Biochemist: The target is Holliday junction resolvase: MKLVLNIEPKPQSRPRFARRGNFTTTYEDKDMKAWRNQCRLLIATKYMSQPILVGALRAKVRFYIKPPQYISKPKKNQQALLDEVIPVGKKPDVDNYEKALYDSMSGIVFKDDGQIALHDVGKFYSLKPRIEVEVEVME

The starting minibinder is: GARERELERLTARMPELLEELKGYRDRLFAEIASKSPSQKEIAYNRRQIAALIAEMREVLRQLKALQ

This is the structural model for those sequences.
């Protein structure tokens, strides 16, 4: 199955800490929590009428990221940008983007990302920021 | 202000909608897999899922409009 999520890709942020009252509590960054809730709703509107996937999964993921001006302004980049073939060769790391996505899919598409046995992941600049994800049962 | 309160309301509604939807999906597929599935029960759960998805889409629309 394939999902197209019209949301700006966001990498997983590290937990934050608070020390008043109880010993130590961890909490999530406010922007990360808002993003994940929105991403979960997008996924649910597209998938929740389907059963949760069981067993080993193959995932193909493409993160399409808004280009900075040094990519988007030069005329020489325009066709490649339209074709979405310019890779993002800098931080944030692609696995942090994966972590945020798989967290959003957990409990909706599959139980948890431990089910993902194979993955094919990339991040590219695009004038249409989004996440494309394909998941299929391997057997 | 009013904008911040509406944003907080919509944000709090999202996990509630998701939990309700998970419940109806679980009941739907348990009924489908049962020995003698009730078509009345299947149809009820499908309607509830559709209504909740429609509400989720409206929440997403309203969040975008507040940006």
């Amino acid at each position: 199955m394939k999902l197209v999520l019209n949301i700006e890709p966001k990498p997983q942020s590290r937990p934050r800490f608070a020390r008043r009252g109880n010993f130590t509590t961890t909490y999530e960054d406010k922007d990360m929590k808002a993003w994940r809730n929105q991403c979960r709703l997008l996924i649910a509107t597209k998938y929740m009428s389907q059963p949760i996937l069981v067993g080993a999964l193959r995932a193909k993921v493409r993160f399409y990221i808004k280009p900075p001006q040094y990519i988007s302004k030069p005329k020489k980049n325009q066709q490649a940008l339209l074709d979405e073939v310019i890779p993002v060769g800098k931080k944030p790391d692609v696995d942090n983007y994966e972590k945020a996505l798989y967290d959003s899919m957990s409990g909706i598409v599959f139980k948890d990302d431990g089910q993902i046995a194979l993955h094919d992941v990339g991040k590219f600049y695009s004038l249409k920021p989004r996440i494309e994800v394909e998941v299929e049962v391997m057997e | 202000g009013a904008r911040e309160r509406e944003l907080e309301r919509l944000t709090a509604r999202m996990p509630e909608l998701l939990e309700e939807l998970k419940g109806y999906r679980d009941r739907l597929f348990a009924e489908i897999a049962s020995k003698s599935p009730s078509q009345k029960e299947i149809a009820y759960n499908r309607r509830q899922i559709a209504a909740l998805i429609a509400e989720m889409r409206e929440v997403l629309r309203q969040l975008k409009a507040l940006q």

Structural biologist: Every outcome here rests on scoring the interfaces of predicted structures, so neither structures nor outcomes are measured.

Biochemist: How does the binder fare with Leu18Phe and Met56Gln together?

Structural biologist: It comes out far behind the start, our baseline, in the prediction. Leu18 rests against target Arg40 and Ile108, and Met56 against target Leu41, Ala44 and Thr45. The mutant cannot be placed reliably, and neither replacement can be blamed alone.

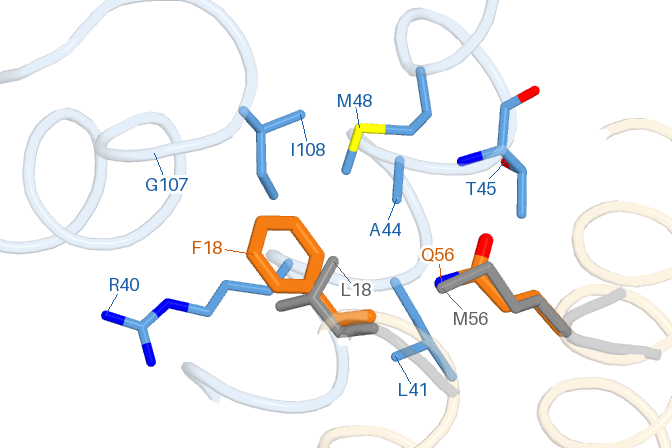
Leu18Phe and Met56Gln are overlaid on the baseline pose, with old side chains gray, new ones orange, and target residues including Arg40, Leu41 and Thr45 blue. Dashes in these pictures mark polar contacts in a single prediction; the description keeps to bonds found in a majority of the models.

Biochemist: What about Ile53His with Leu60Val?

Structural biologist: This mutant also falls far behind. Ile53 originally meets target Thr45, while Leu60 covers target Leu41 and Leu42. A shorter valine might leave those leucines exposed, but there is no trustworthy pose to check.

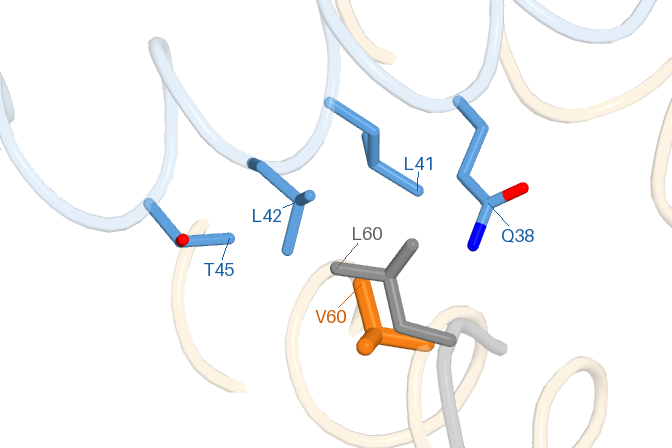
Leu60Val is shown with target Gln38, Leu41, Leu42 and Thr45.

Biochemist: And Leu63Ile?

Structural biologist: It comes out level, so the baseline stays. Leu63, on the binder's second helix, has no consistent partner, and isoleucine only grazes target Gln38, suggesting little is at stake.

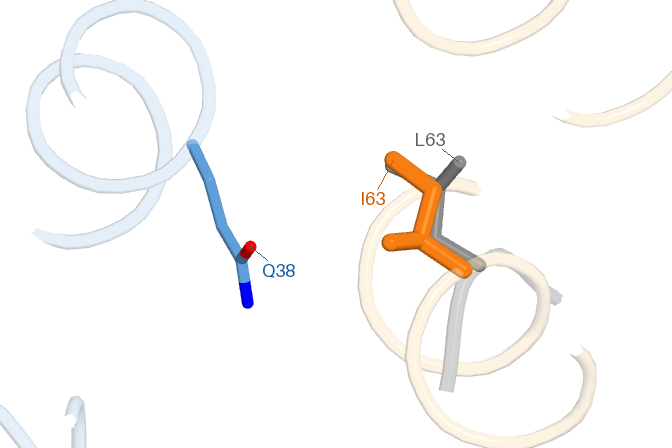
Leu63Ile appears beside target Gln38.

Biochemist: What does Ile53His do alone?

Structural biologist: It ties with the baseline and is not kept. The side chain trades target Thr45 for Met48, while other contacts come and go. Since histidine is tolerated, the earlier pair's setback probably comes from Leu60Val or from the combination.

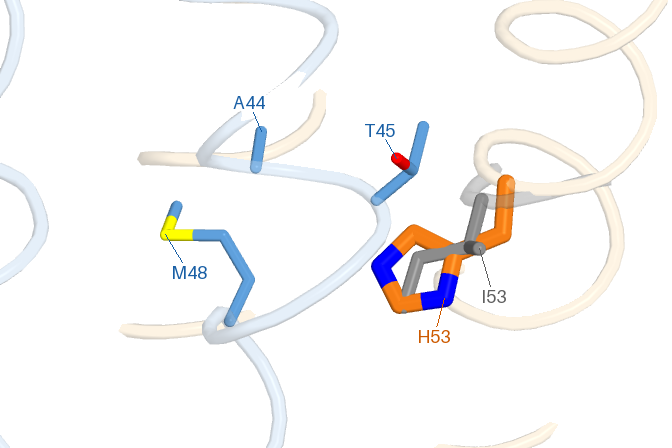
Ile53His is drawn with target Ala44, Thr45 and Met48.

Biochemist: And Arg25Thr together with Ile53His?

Structural biologist: The prediction puts that far behind. Arg25, on the binder's first helix, lies against target Met48 and hydrogen-bonds to the target backbone at Gln50, Gly107 and Ile108. The mutant's placement is uncertain, but threonine is probably too short to bridge those loops.

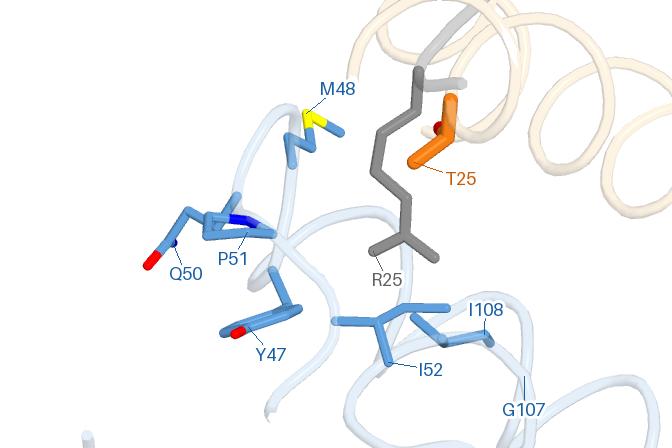
Arg25Thr is shown with target Met48, Gln50, Gly107 and Ile108.

Biochemist: How about Met14Ala?

Structural biologist: It comes out ahead and becomes the baseline. Methionine on the first helix touches target Asn37 and Leu41. Alanine keeps Leu41, while binder Thr11 picks up target Asn37 and binder Leu18 reaches target Met48. A small, helix-friendly residue may let its neighbours settle closer.

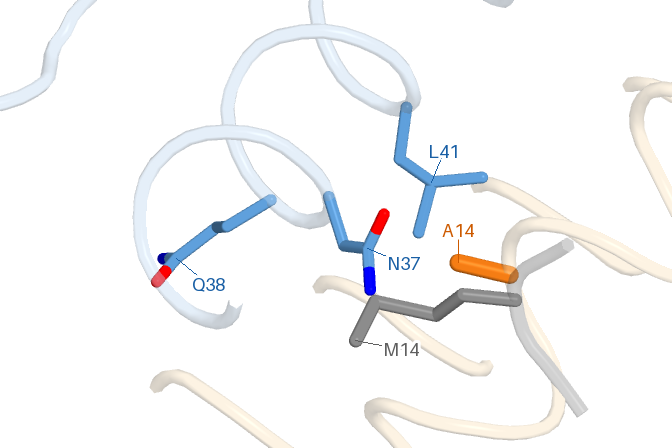
Met14Ala appears with target Asn37, Gln38 and Leu41.

Biochemist: What happens with Ile53Thr?

Structural biologist: This mutant lands behind the new baseline. Both side chains touch target Thr45, but the binder's Thr11, Lys22 and Val59 lose target Asn37, Gly107 and Leu41, respectively. Threonine is less suited to a helix and may subtly shift the fit.

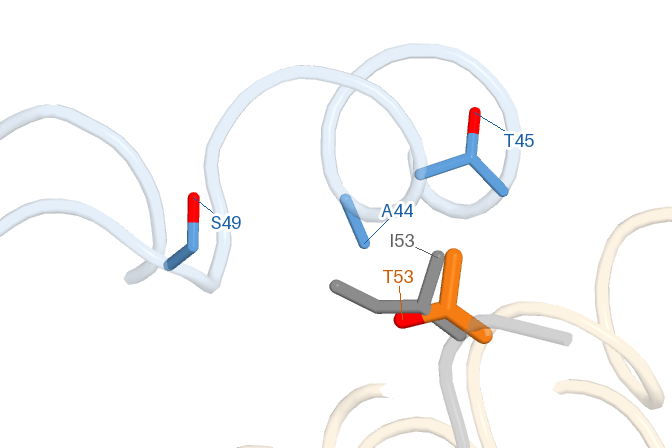
Ile53Thr is drawn with target Ala44, Thr45 and Ser49.

Biochemist: And Arg25Trp?

Structural biologist: It comes out far behind. Tryptophan spreads along target Tyr47 through Gln50, but arginine's backbone hydrogen bonds disappear. Added packing apparently cannot replace a long side chain whose tip donates to backbone carbonyls.

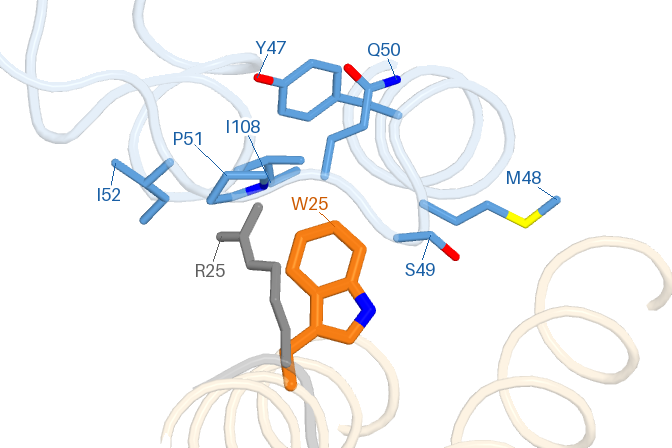
Arg25Trp is shown with target Tyr47, Met48, Ser49 and Gln50.

Biochemist: Where does Arg57Lys land?

Structural biologist: About level, so arginine stays. Both residues lean on target Thr45 from the second helix, probably through their similar hydrocarbon stems.

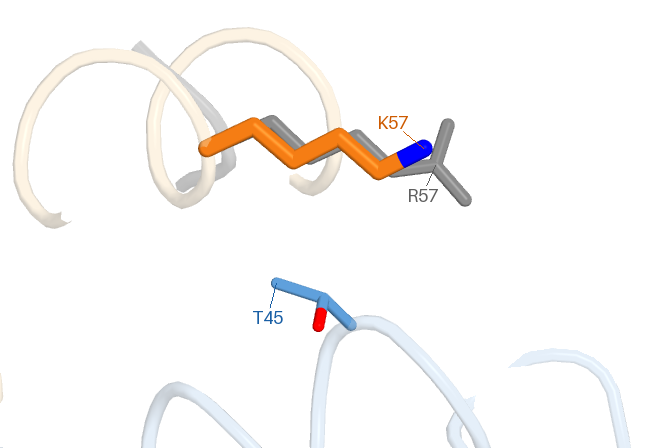
Arg57Lys appears beside target Thr45.

Biochemist: And Arg57His?

Structural biologist: Again the prediction is even, leaving the baseline unchanged. Histidine also retains target Thr45, so a long, positively charged side chain seems unnecessary here.

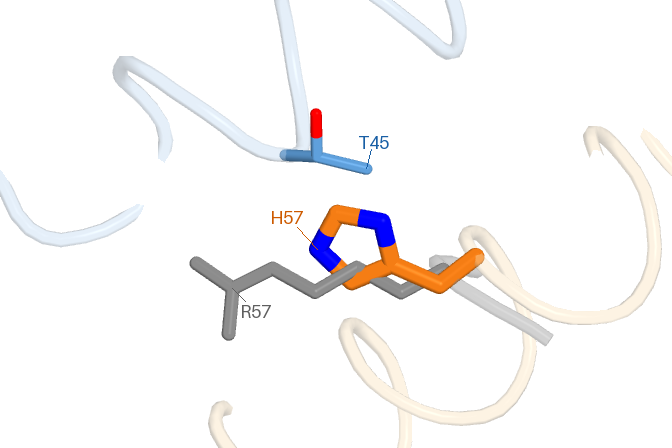
Arg57His is drawn beside target Thr45.

Biochemist: What does Met56Gly do?

Structural biologist: It comes out far ahead and joins Met14Ala in the baseline. Methionine presses on Leu41, Ala44 and Thr45 of the target helix, whereas glycine only brushes Leu41 and Thr45. Meanwhile binder Leu17 gains target Leu41 and binder Leu63 gains target Gln38. Some packing is lost elsewhere, but binder Lys22 no longer sits near the similarly charged target Arg40. Glycine usually costs helix stability, so the likely benefit is room for the helices to nest.

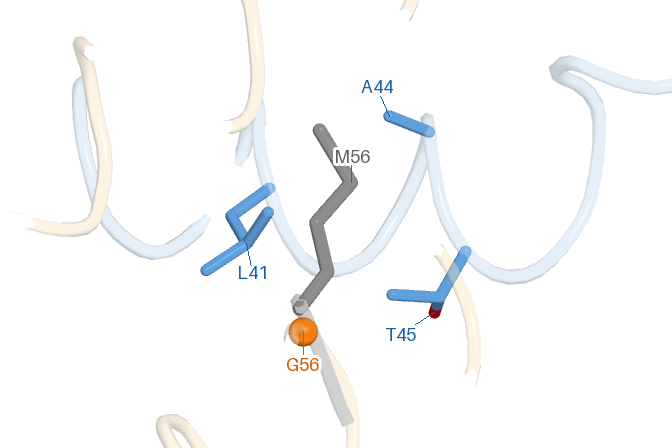
Met56Gly is shown with target Leu41, Ala44 and Thr45.

Biochemist: How does Ile53Met compare?

Structural biologist: It runs level and is not carried forward. Methionine keeps target Thr45 and adds target Lys46 and Met48, yet the wider reach brings no predicted advantage.

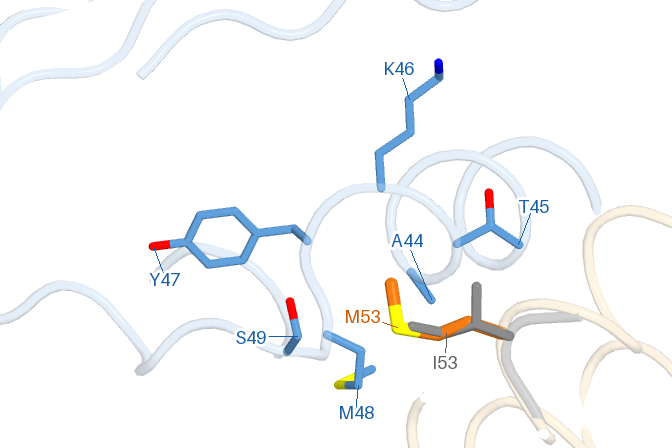
Ile53Met appears with target Thr45, Lys46 and Met48.

Biochemist: What about Arg25Ser?

Structural biologist: That mutant drops far behind. Serine still touches target Met48, but loses the packing on target Ile108 and the backbone hydrogen bonds. With small and large replacements both faring badly, those bonds look like the important feature.

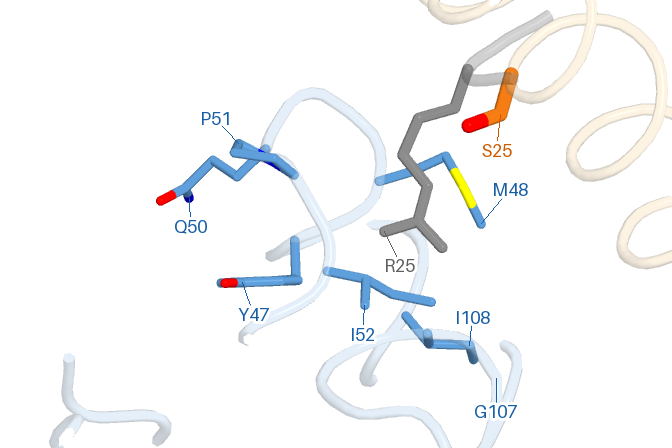
Arg25Ser is drawn with target Met48, Gln50, Gly107 and Ile108.

Biochemist: And Thr11Asn with Leu18Val?

Structural biologist: The pair comes out ahead, and both enter the baseline. On the first helix, Thr11 has no regular partner by now, whereas asparagine's amide hydrogen-bonds to target Gln38. Valine keeps leucine's contacts with target Arg40 and Ile108 and adds Leu41. Binder Gln67 also bonds to target Gln38, although binder Arg57 loses its bond to the target Thr45 backbone and binder Lys22 again approaches target Arg40. Neither replacement can take the credit alone.

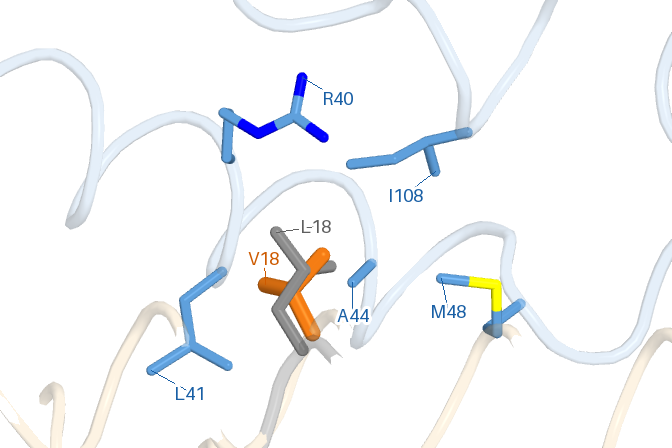
Leu18Val is shown with target Arg40, Leu41 and Ile108.

Biochemist: How does Gln67Met fare?

Structural biologist: The prediction hardly moves, and glutamine stays. At the binder's tail, methionine gives up the hydrogen bond to target Gln38 and merely skims it, so that bond appears dispensable.

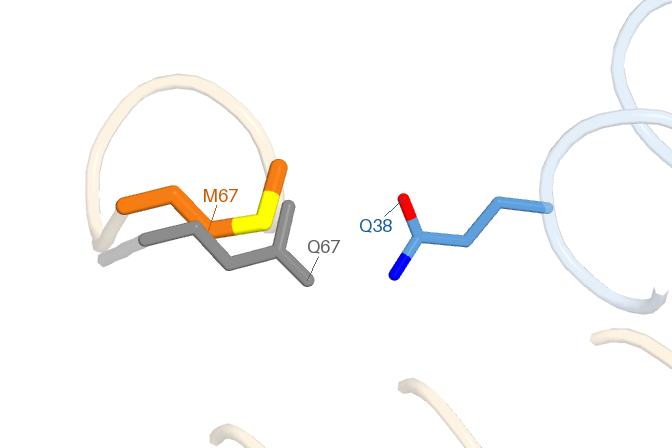
Gln67Met appears beside target Gln38.

Biochemist: What of Leu21Tyr with Ile53Thr?

Structural biologist: They come out level, and neither is kept. Leu21 touches target Met48; tyrosine retains it, hydrogen-bonds to its backbone and also reaches target Ala44. Threonine keeps target Thr45 and adds Met48. Tyrosine might offset threonine's earlier cost, but the baseline has changed since, so that is uncertain.

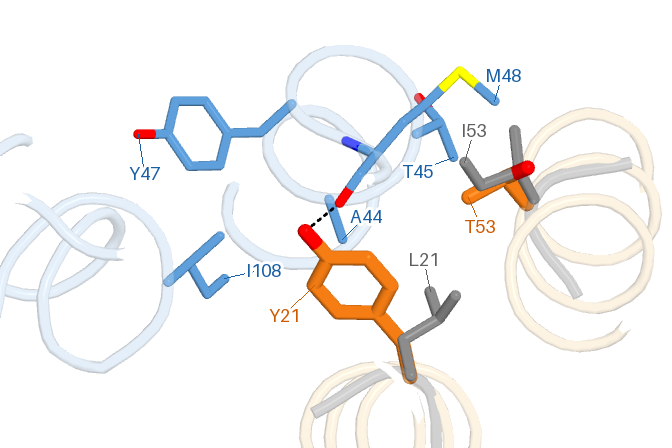
Leu21Tyr and Ile53Thr are drawn with target Ala44, Thr45 and Met48.

Biochemist: And Gly56Lys?

Structural biologist: It comes out far behind. Glycine sits lightly against target Leu41 and Thr45, and with lysine no dependable arrangement emerges. A long, charged side chain probably crowds this close, largely nonpolar spot.

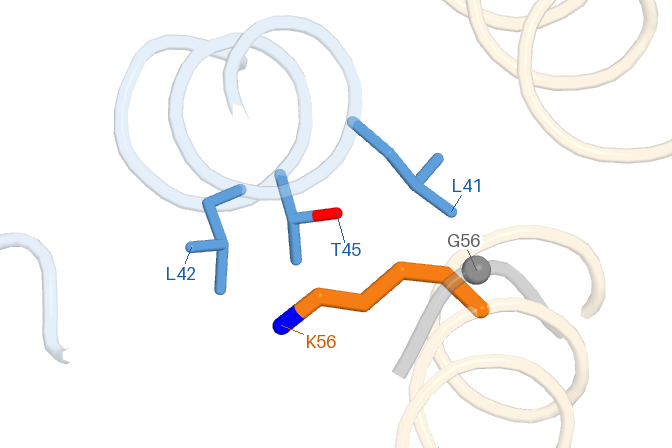
Gly56Lys is shown with target Leu41, Leu42 and Thr45.

Biochemist: Which design is best overall?

Structural biologist: The one carrying Thr11Asn, Met14Ala, Leu18Val and Met56Gly comes out far ahead of the start, with a confidently predicted interface.

Its sequence is: GARERELERLNARAPELVEELKGYRDRLFAEIASKSPSQKEIAYNRRQIAALIAEGREVLRQLKALQ

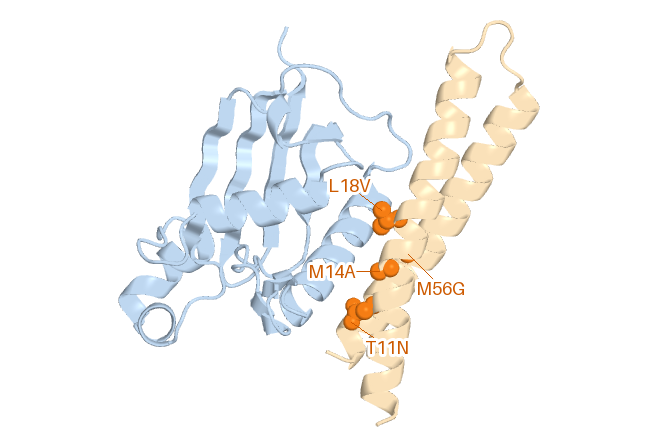
The whole complex shows the target in pale blue and the binder in pale orange, with side chains that differ from the start as orange spheres.

Biochemist: So what does this target want from a binder?

Structural biologist: The predictions favor arginine at binder position 25, bonding to the target's loop backbone at Gln50, Gly107 and Ile108. Facing the target helix around Leu41, they favor small residues: alanine at 14 and especially glycine at 56.

Hydrophobic side chains surround these. Binder Leu17, Val18, Val59 and Leu60 cover target Leu41, binder Leu21 meets target Met48, and binder Phe29 lies along target Ser49 to Pro51, though none is varied alone. Binder Asn11 offers target Gln38 a polar partner and is favored together with Val18.

Binder positions 57, 63 and 67 tolerate the replacements tried, and 53 accepts histidine or methionine, while threonine alone falls behind. The predictions argue most strongly against replacing Arg25 or putting a long side chain, particularly lysine, at 56. Enlarging residue 18 and shortening Leu60 also look risky, although that evidence comes only from paired replacements.